# Mutating a nanobody against a nuclear transport factor 2 family protein

The target was a nuclear transport factor 2 family protein from Pseudomonadota.

Target sequence: MYRRSLLAPLLLALAFTLSACGKADPQAQLEAAVQKLQDNLEAKDTSAVIDQLDAGFQAQDGLDRDWARKTMTLMFLRYASVKVIAVTRKSSIDPTAPQSGLTQAQVLVTGAQGLIPERAEPYSVKLEWRYVSDDWKLTRLSWD

Starting nanobody, numbered sequentially along the chain: EVQLVESGGGLVQAGGSLRLSCVASGIKVSAYMIAWYRQPPGNERDWVATIFFRSIEYADSVKGRFTVSRDNAKNTLYLQMNSLEPEDTATYYCWDELNKIWGQGTLVTVSS

The two are predicted to dock like this:
């Protein structure tokens, strides 16, 4: 539904403006960090994506920040455009560890290569976040 | 350190089939952009196919005859080559696009 996807960034922006002198709601900040990651990927902005990763970031199987940088660099050179479609996306903060966030999503990633991807099957993606110094940083990425 | 080791090459009659393997270490074939190249005798290396996550692309000269697959548990890529022609004679290599590493190659000879 178009209305909810567009309203999330707007609502988060409004929340920040309404709370300019105080601390923003951590859940709203987490949702903004997730949206920012999606926007930075679609803008093909490798630096901005890397800035959202924790220094100790790891993907599954021991993959790290260097793998992420090389992979994005190669993908962004290879494809004229990148689209990230979140079929589902849900973020939550661990109630027993309030500096730990989790995003679970079903995503399609497409590039401008040919008319249609050979298979349009979504990835199940899990993002783990840590809140440090008033910012959410991505600490772990895994997928199925 | 990253290593790619190709195997499965040999002599085969025209019209035959052969399956090549590329065993990787130091990377995960599930998350790296890996390509097959081939070098015909006395010629430059030619691109054959690339696999990256669920995306697979083939050179026009091999579409419909060659198939790339992988076994993530064995960290191995495969190139299934069917309907082989003498023009397919070459040394076949794996290439890790992210780290810029070649395997040592495996020789395929297709006799008419």
């Amino acid at each position: 539904m178009y209305r909810r996807s567009l309203l999330a960034p707007l609502l988060l922006a409004l929340a920040f403006t309404l709370s300019a002198c105080g601390k923003a709601d951590p859940q709203a900040q987490l949702e903004a960090a997730v949206q920012k990651l999606q926007d930075n990927l679609e803008a093909k902005d490798t630096s901005a994506v890397i800035d959202q990763l924790d220094a100790g970031f790891q993907a599954q199987d021991g993959l790290d920040r260097d793998w992420a940088r090389k992979t994005m660099t190669l993908m962004f050179l290879r494809y004229a455009s990148v689209k990230v479609i979140a079929v589902t996306r849900k973020s939550s903060i661990d109630p027993t560890a309030p500096q730990s966030g989790l995003t679970q999503a079903q995503v399609l990633v497409t590039g401008a290569q040919g008319l249609i991807p050979e298979r349009a099957e979504p990835y199940s993606v899990k993002l783990e976040w840590r809140y440090v110094s008033d910012d959410w940083k991505l600490t772990r990425l895994s997928w199925d | 350190e990253v290593q790619l080791v190709e195997s499965g090459g040999g002599l085969v009659q025209a019209g035959g089939s052969l399956r090549l393997s590329c065993v990787a270490s130091g990377i995960k074939v599930s998350a790296y952009m890996i390509a097959w190249y081939r070098q015909p005798p006395g010629n430059e290396r030619d691109w054959v196919a690339t696999i990256f996550f669920r995306s697979i692309e083939y050179a026009d000269s091999v579409k419909g005859r060659f198939t790339v697959s992988r076994d993530n548990a064995k960290n191995t890529l495969y190139l299934q080559m069917n309907s082989l022609e003498p023009e397919d004679t070459a040394t076949y290599y794996c290439w890790d696009e992210l780290n810029k590493i070649w395997g040592q190659g495996t020789l395929v000879t297709v006799s008419s």

All structures, and all gains or losses in binding, were computed rather than measured.

## Trial 1: Y32E+F53L

In the starting binder, the first baseline, Y32 of CDR1 rested against target helix residue W67, while F53 of CDR2 touched target W67 and W143. Y32E+F53L was predicted to make a far worse binder.

E32 only grazed target W67, and L53 lay against target Y123 instead. Hydrogen bonds from binder A31 to target W67 and from binder N99 to target K70 also disappeared. Taking rings away from the tryptophans probably cost nonpolar packing, though either mutation could have been responsible.

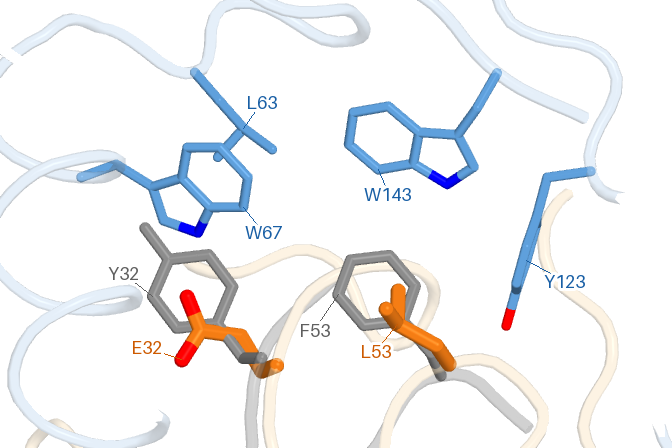
F53L and Y32E near target W67, Y123 and W143, with old side chains gray, new ones orange and target residues blue. The close-ups each come from a single predicted structure, whose polar contacts are dashed; only those that persist from model to model count as bonds in the text.

## Trial 2: A31G+K100E

Binder A31, in CDR1, sat against target W67 and W143 and hydrogen-bonded to W67 through its backbone; K100, in CDR3, made no lasting contact. The A31G+K100E complex was modelled as looser than the baseline.

G31 kept the hydrogen bond but lost the packing, and E100 stayed clear of the target. The missing methyl group may have mattered more than the polar contacts gained, from binder S30 to target D61 and binder E97 to target R78, but the charge reversal could also have contributed.

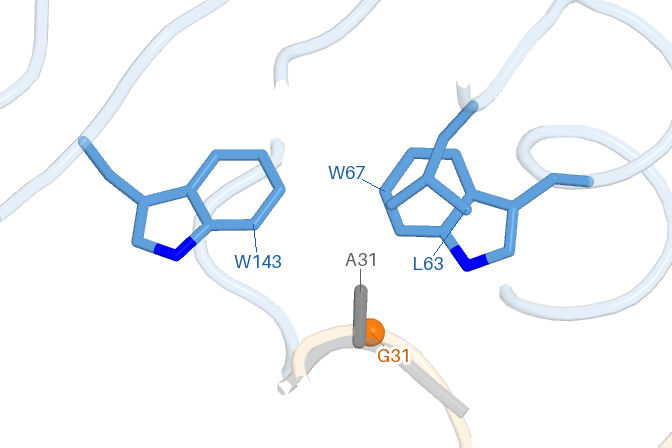
A31G beside target L63, W67 and W143.

## Trial 3: I34M+E57D

Binder I34, in CDR1, had no regular contact, whereas E57, in CDR2, formed a salt bridge with target helix residue R78. Carrying I34M+E57D, the binder made a weaker predicted interaction than the baseline.

M34 remained out of contact, and D57 merely brushed target Y79 and Q113, while binder T50 picked up a hydrogen bond to target R78. In this pose the shorter acid apparently could not reach the arginine, although M34 may have had an indirect effect too.

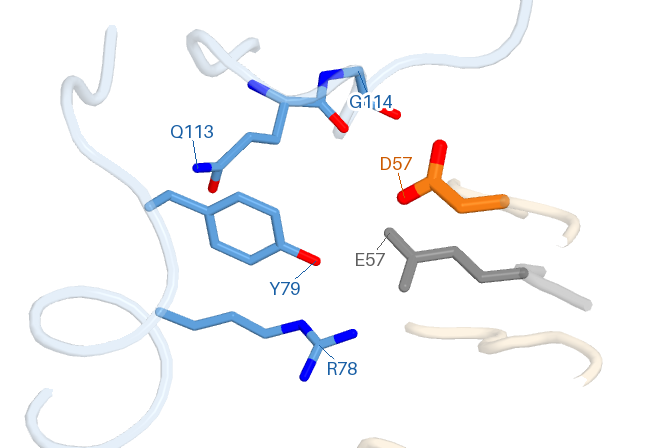
E57D near target R78, Y79 and Q113.

## Trial 4: E57S+L98F

This pair changed the binder's salt-bridging E57 and its CDR3 residue L98, which lay along target helix residues K70, T71 and L74. E57S+L98F was expected to weaken binding greatly.

F98 touched the same residues as the leucine, but S57 hardly reached target R78, and binder N99 lost its hydrogen bond to target K70. Removing the charge pair was a plausible cause, as was the added bulk against the helix.

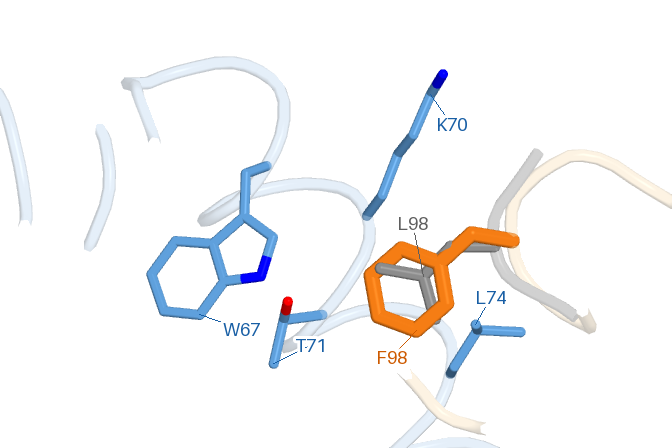
L98F beside target K70, T71 and L74.

## Trial 5: R54N+L98T

Binder R54, in CDR2, hydrogen-bonded to the backbone of target E121, P122 and D144, and met target Y123 through packing and a backbone hydrogen bond. Binder L98 lay along the helix. In the R54N+L98T variant, the computed hold on the target was weaker.

N54 touched target P117 and hydrogen-bonded to Y123, without replacing the arginine's bonds to the target backbone. T98 retained only target K70. Either loss could have accounted for the result.

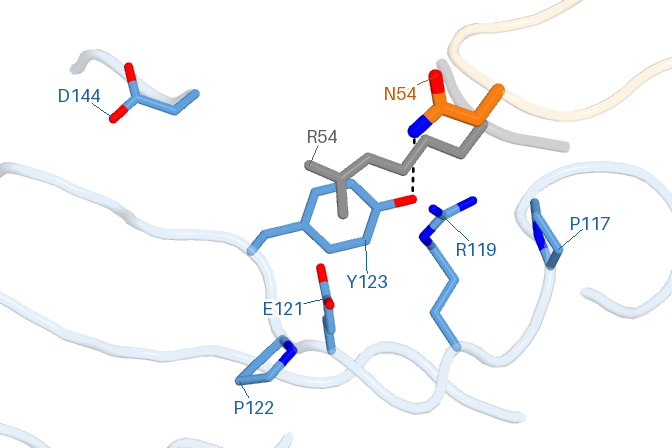
R54N among target P117, E121, P122, Y123 and D144.

## Trial 6: R54S+E57L

Here the binder gave up two charged CDR2 residues: R54, bonded to the target backbone, and E57, paired with target R78. Set against R54S+E57L, the baseline was predicted to be much the better binder.

The pose shifted. S54 touched target Y123 and hydrogen-bonded to the backbone of V109, while L57 only skimmed target Y79, L115 and P117. A new salt bridge from binder E97 to target R78 seemingly could not make up for the lost polar contacts.

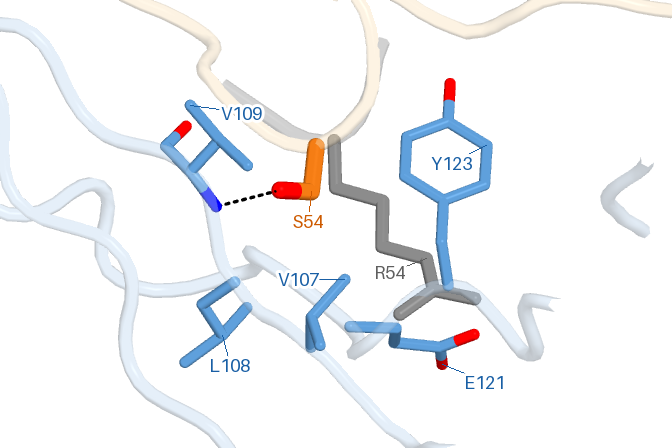
R54S near target V109, E121 and Y123, with the old binder laid onto the new pose.

## Trial 7: A31Y+F52V

Binder A31 adjoined target W67 and W143, and F52, in CDR2, leaned on target helix residues T71 and M75. A31Y+F52V was predicted to be roughly neutral, so the starting design remained the baseline.

In a shifted pose, Y31 kept the tryptophan contacts, reached target L63 and hydrogen-bonded to Q60 and D61. V52 touched only target M75, with binder F53 taking over target T71. Gains at one site may have offset losses at the other, but the added contacts brought no evident benefit.

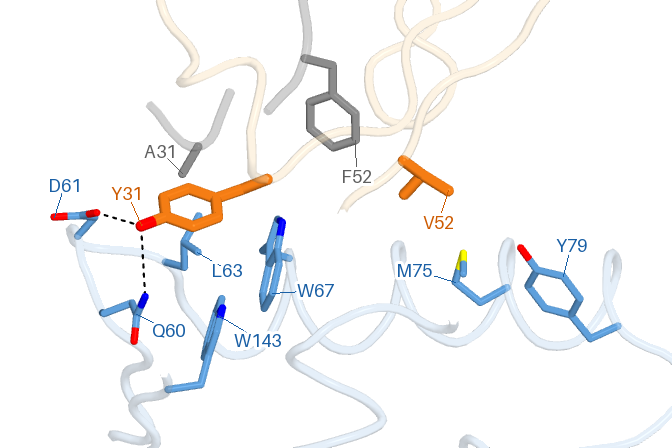
A31Y and F52V with target Q60, D61, W67, M75 and W143.

## Trial 8: F52I+R54N

Both mutations fell in CDR2, where F52 touched target T71 and M75 and R54 bonded to the backbone of target E121, P122 and D144. F52I+R54N was modelled as tighter than the baseline and was carried forward.

The binder moved, bringing I52 against target M75 and Y79. N54 settled against target strand residues L108, V109 and Y123, paired backbone to backbone with V109, and made further hydrogen bonds to V109, T110 and E121. Binder S30 gained hydrogen bonds to target Y123 and W143, while binder F53 left target W143.

Pairing with the strand probably anchored the new pose. R54N had not produced it alongside L98T, so the asparagine's behavior seemed to depend on its partner, and neither mutation could take sole credit.

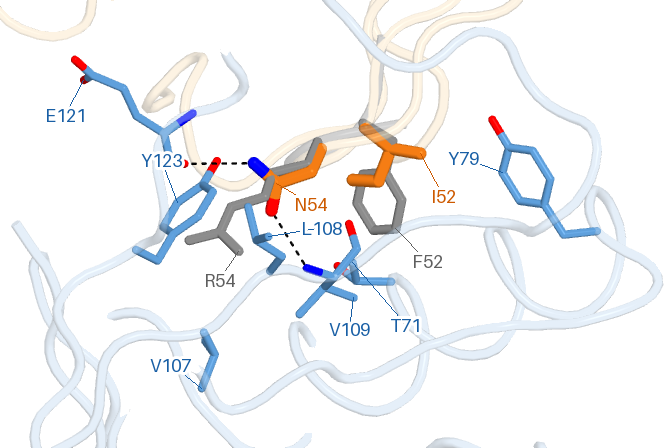
R54N and F52I near target Y79, L108, V109 and Y123, with the old binder laid onto the new pose.

## Trial 9: M33Y+S55Y

In the new baseline, M33 of CDR1 lay against target L74 and R78. S55 of CDR2 touched target Y79 and hydrogen-bonded to T110 and the backbone of G111. With M33Y+S55Y, the predicted interaction was far weaker.

Y33 added a hydrogen bond to target R78, and Y55 contacted target M75, V109, T110 and G111. However, binder T50 lost target R78, and binder N54 lost its bond to target E121. The larger rings may have disturbed their neighbors, though the contacts hardly explained so large a drop.

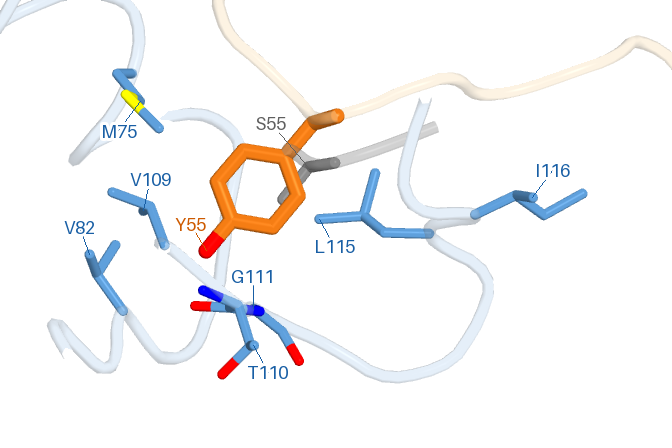
S55Y among target M75, V109, T110 and G111.

## Trial 10: F53I+N54F

Binder F53 now sat between target helix residues T71 and M75 and strand residues V109 and Y123, next to the binder's strand-pairing N54. F53I+N54F was expected to weaken binding severely.

The variant could not be placed reliably, so its contacts were unknown. Isoleucine might have filled the ring's space poorly, and phenylalanine lacks asparagine's hydrogen-bonding amide.

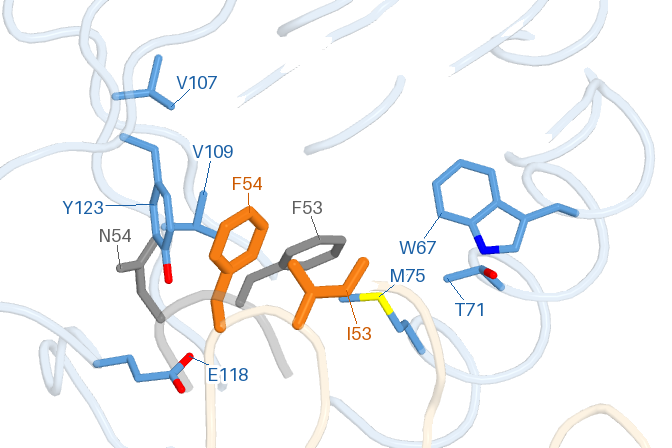
N54F and F53I with target T71, M75, V109 and Y123.

## Trial 11: S30N+F53N

Binder S30, in CDR1, hydrogen-bonded to target Y123 and W143, while binder F53 bridged helix and strands. In the S30N+F53N variant, the computed hold was far weaker.

No dependable pose emerged. A small polar amide was probably ill suited to the largely nonpolar site around F53, although S30N may have added to the loss.

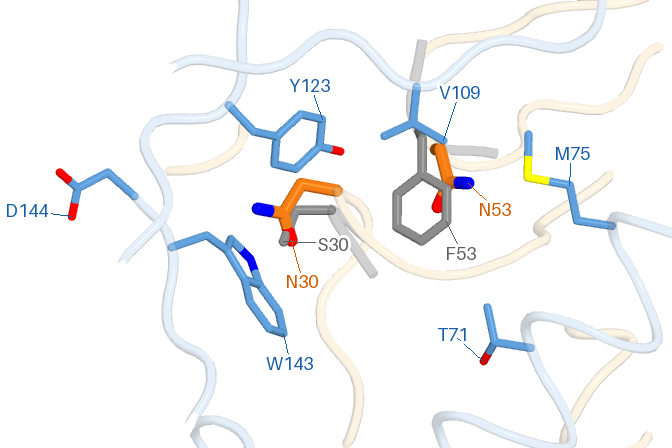
F53N and S30N near target M75, V109, Y123 and W143, with the variant laid onto the earlier design's pose.

## Trial 12: K28Y+F53K

Binder K28, in CDR1, touched target loop residue D61, and binder F53 met target T71, M75, V109 and Y123. The baseline was predicted to outperform K28Y+F53K by a wide margin.

The binder's placement was uncertain. Burying a lysine in the ring's position would likely have been costly, and K28Y also removed a positive charge beside an acid.

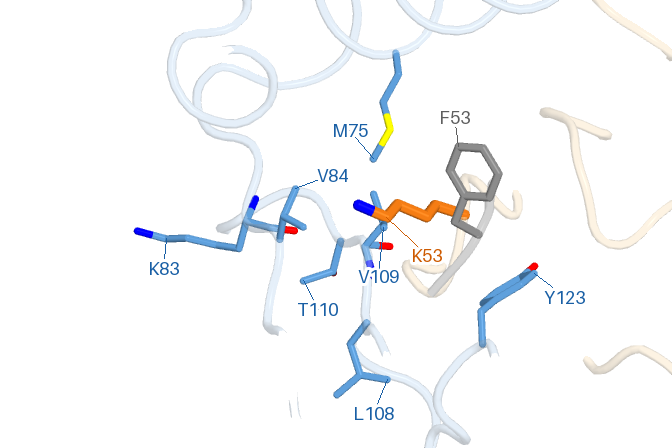
F53K near target M75, V109 and Y123, with the variant laid onto the earlier design's pose.

## Trial 13: T50W+F53S

In CDR2, T50 rested against target R78, and F53 filled the space by target M75 and V109. T50W+F53S gave a far worse predicted binder.

The model did not settle on a trustworthy arrangement. Serine might have left a cavity, and tryptophan might have crowded the arginine.

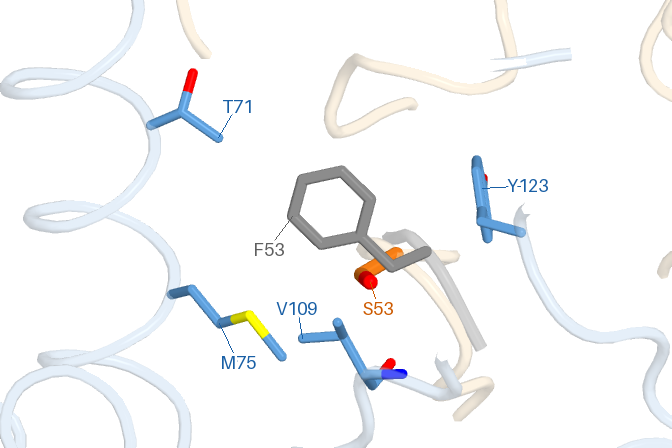
F53S near target T71, M75, V109 and Y123, with the variant laid onto the earlier design's pose.

## Trial 14: F53L+E57M

Binder F53, between helix and strands, was changed along with E57, which paired with target R78 and touched Y79. F53L+E57M was expected to reduce binding sharply.

Again the pose was unresolved. Nonpolar character alone may not have been enough to replace the ring, but the simultaneous loss of the acid left that open.

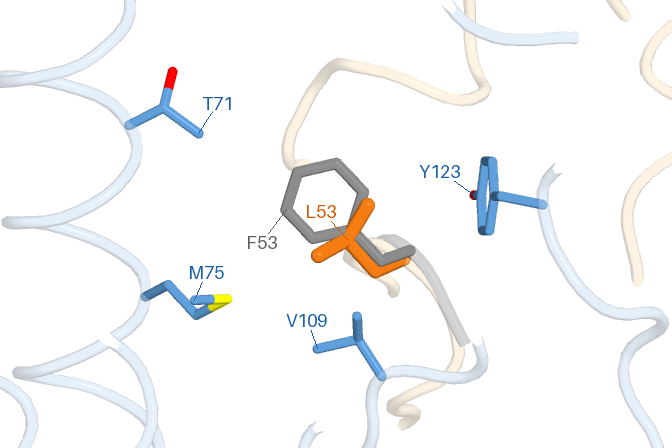
F53L with target T71, M75, V109 and Y123.

## Trial 15: S55A+E57D

Binder S55 hydrogen-bonded to target T110 and G111, binder E57 paired with target R78, and both touched target Y79. Carrying S55A+E57D, the binder formed a stronger predicted interaction and became the baseline.

A55 gave up the serine's hydrogen bonds and nestled against target Y79 and T110. D57 kept the salt bridge and added a hydrogen bond to target Y79. Aspartate had missed the arginine in trial 3, so the pose adopted in trial 8 probably brought it within reach. The two mutations' contributions were not separated.

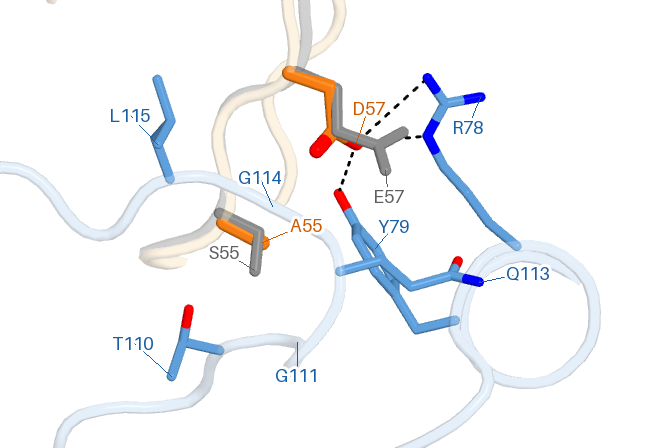
S55A and E57D beside target R78, Y79, T110 and G111.

## The final design: F52I+R54N+S55A+E57D

The best design combined trials 8 and 15. It was predicted to bind far better than the start, with a confidently modelled interface.

Final sequence: EVQLVESGGGLVQAGGSLRLSCVASGIKVSAYMIAWYRQPPGNERDWVATIIFNAIDYADSVKGRFTVSRDNAKNTLYLQMNSLEPEDTATYYCWDELNKIWGQGTLVTVSS

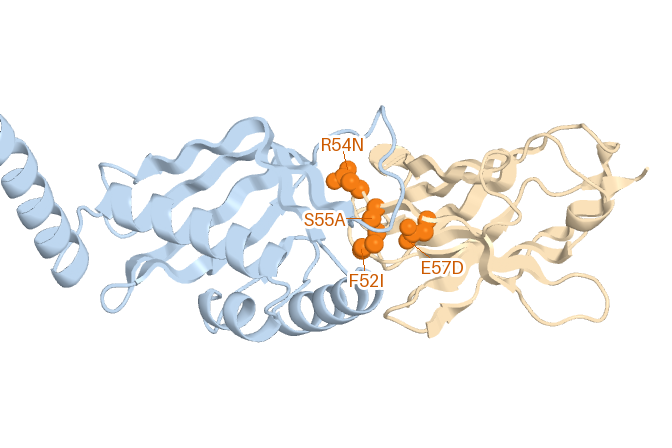
The final complex, with the target pale blue, the binder pale orange and side chains that differ from the start as orange spheres.

## What the predictions favored

The predictions favored an interface centered on the binder's CDR2: a nonpolar I52 against target M75 and Y79, an aromatic F53 between helix and strands, and a compact, polar N54 paired with target V109. They also favored a small residue at binder position 55 and an acid at 57 facing target R78, whose best length seemed to depend on the pose. Around this core, binder S30, A31 and Y32 engaged target Y123, W143 and W67, while binder M33 and L98 covered target L74.

The changes to avoid were replacing F53, removing the acid at 57, putting tyrosines at both 33 and 55, and perhaps trimming A31 to glycine. Every variant lacking F53 or that acid fared far worse in prediction, but because mutations always came in pairs, these single-position preferences remained inferences.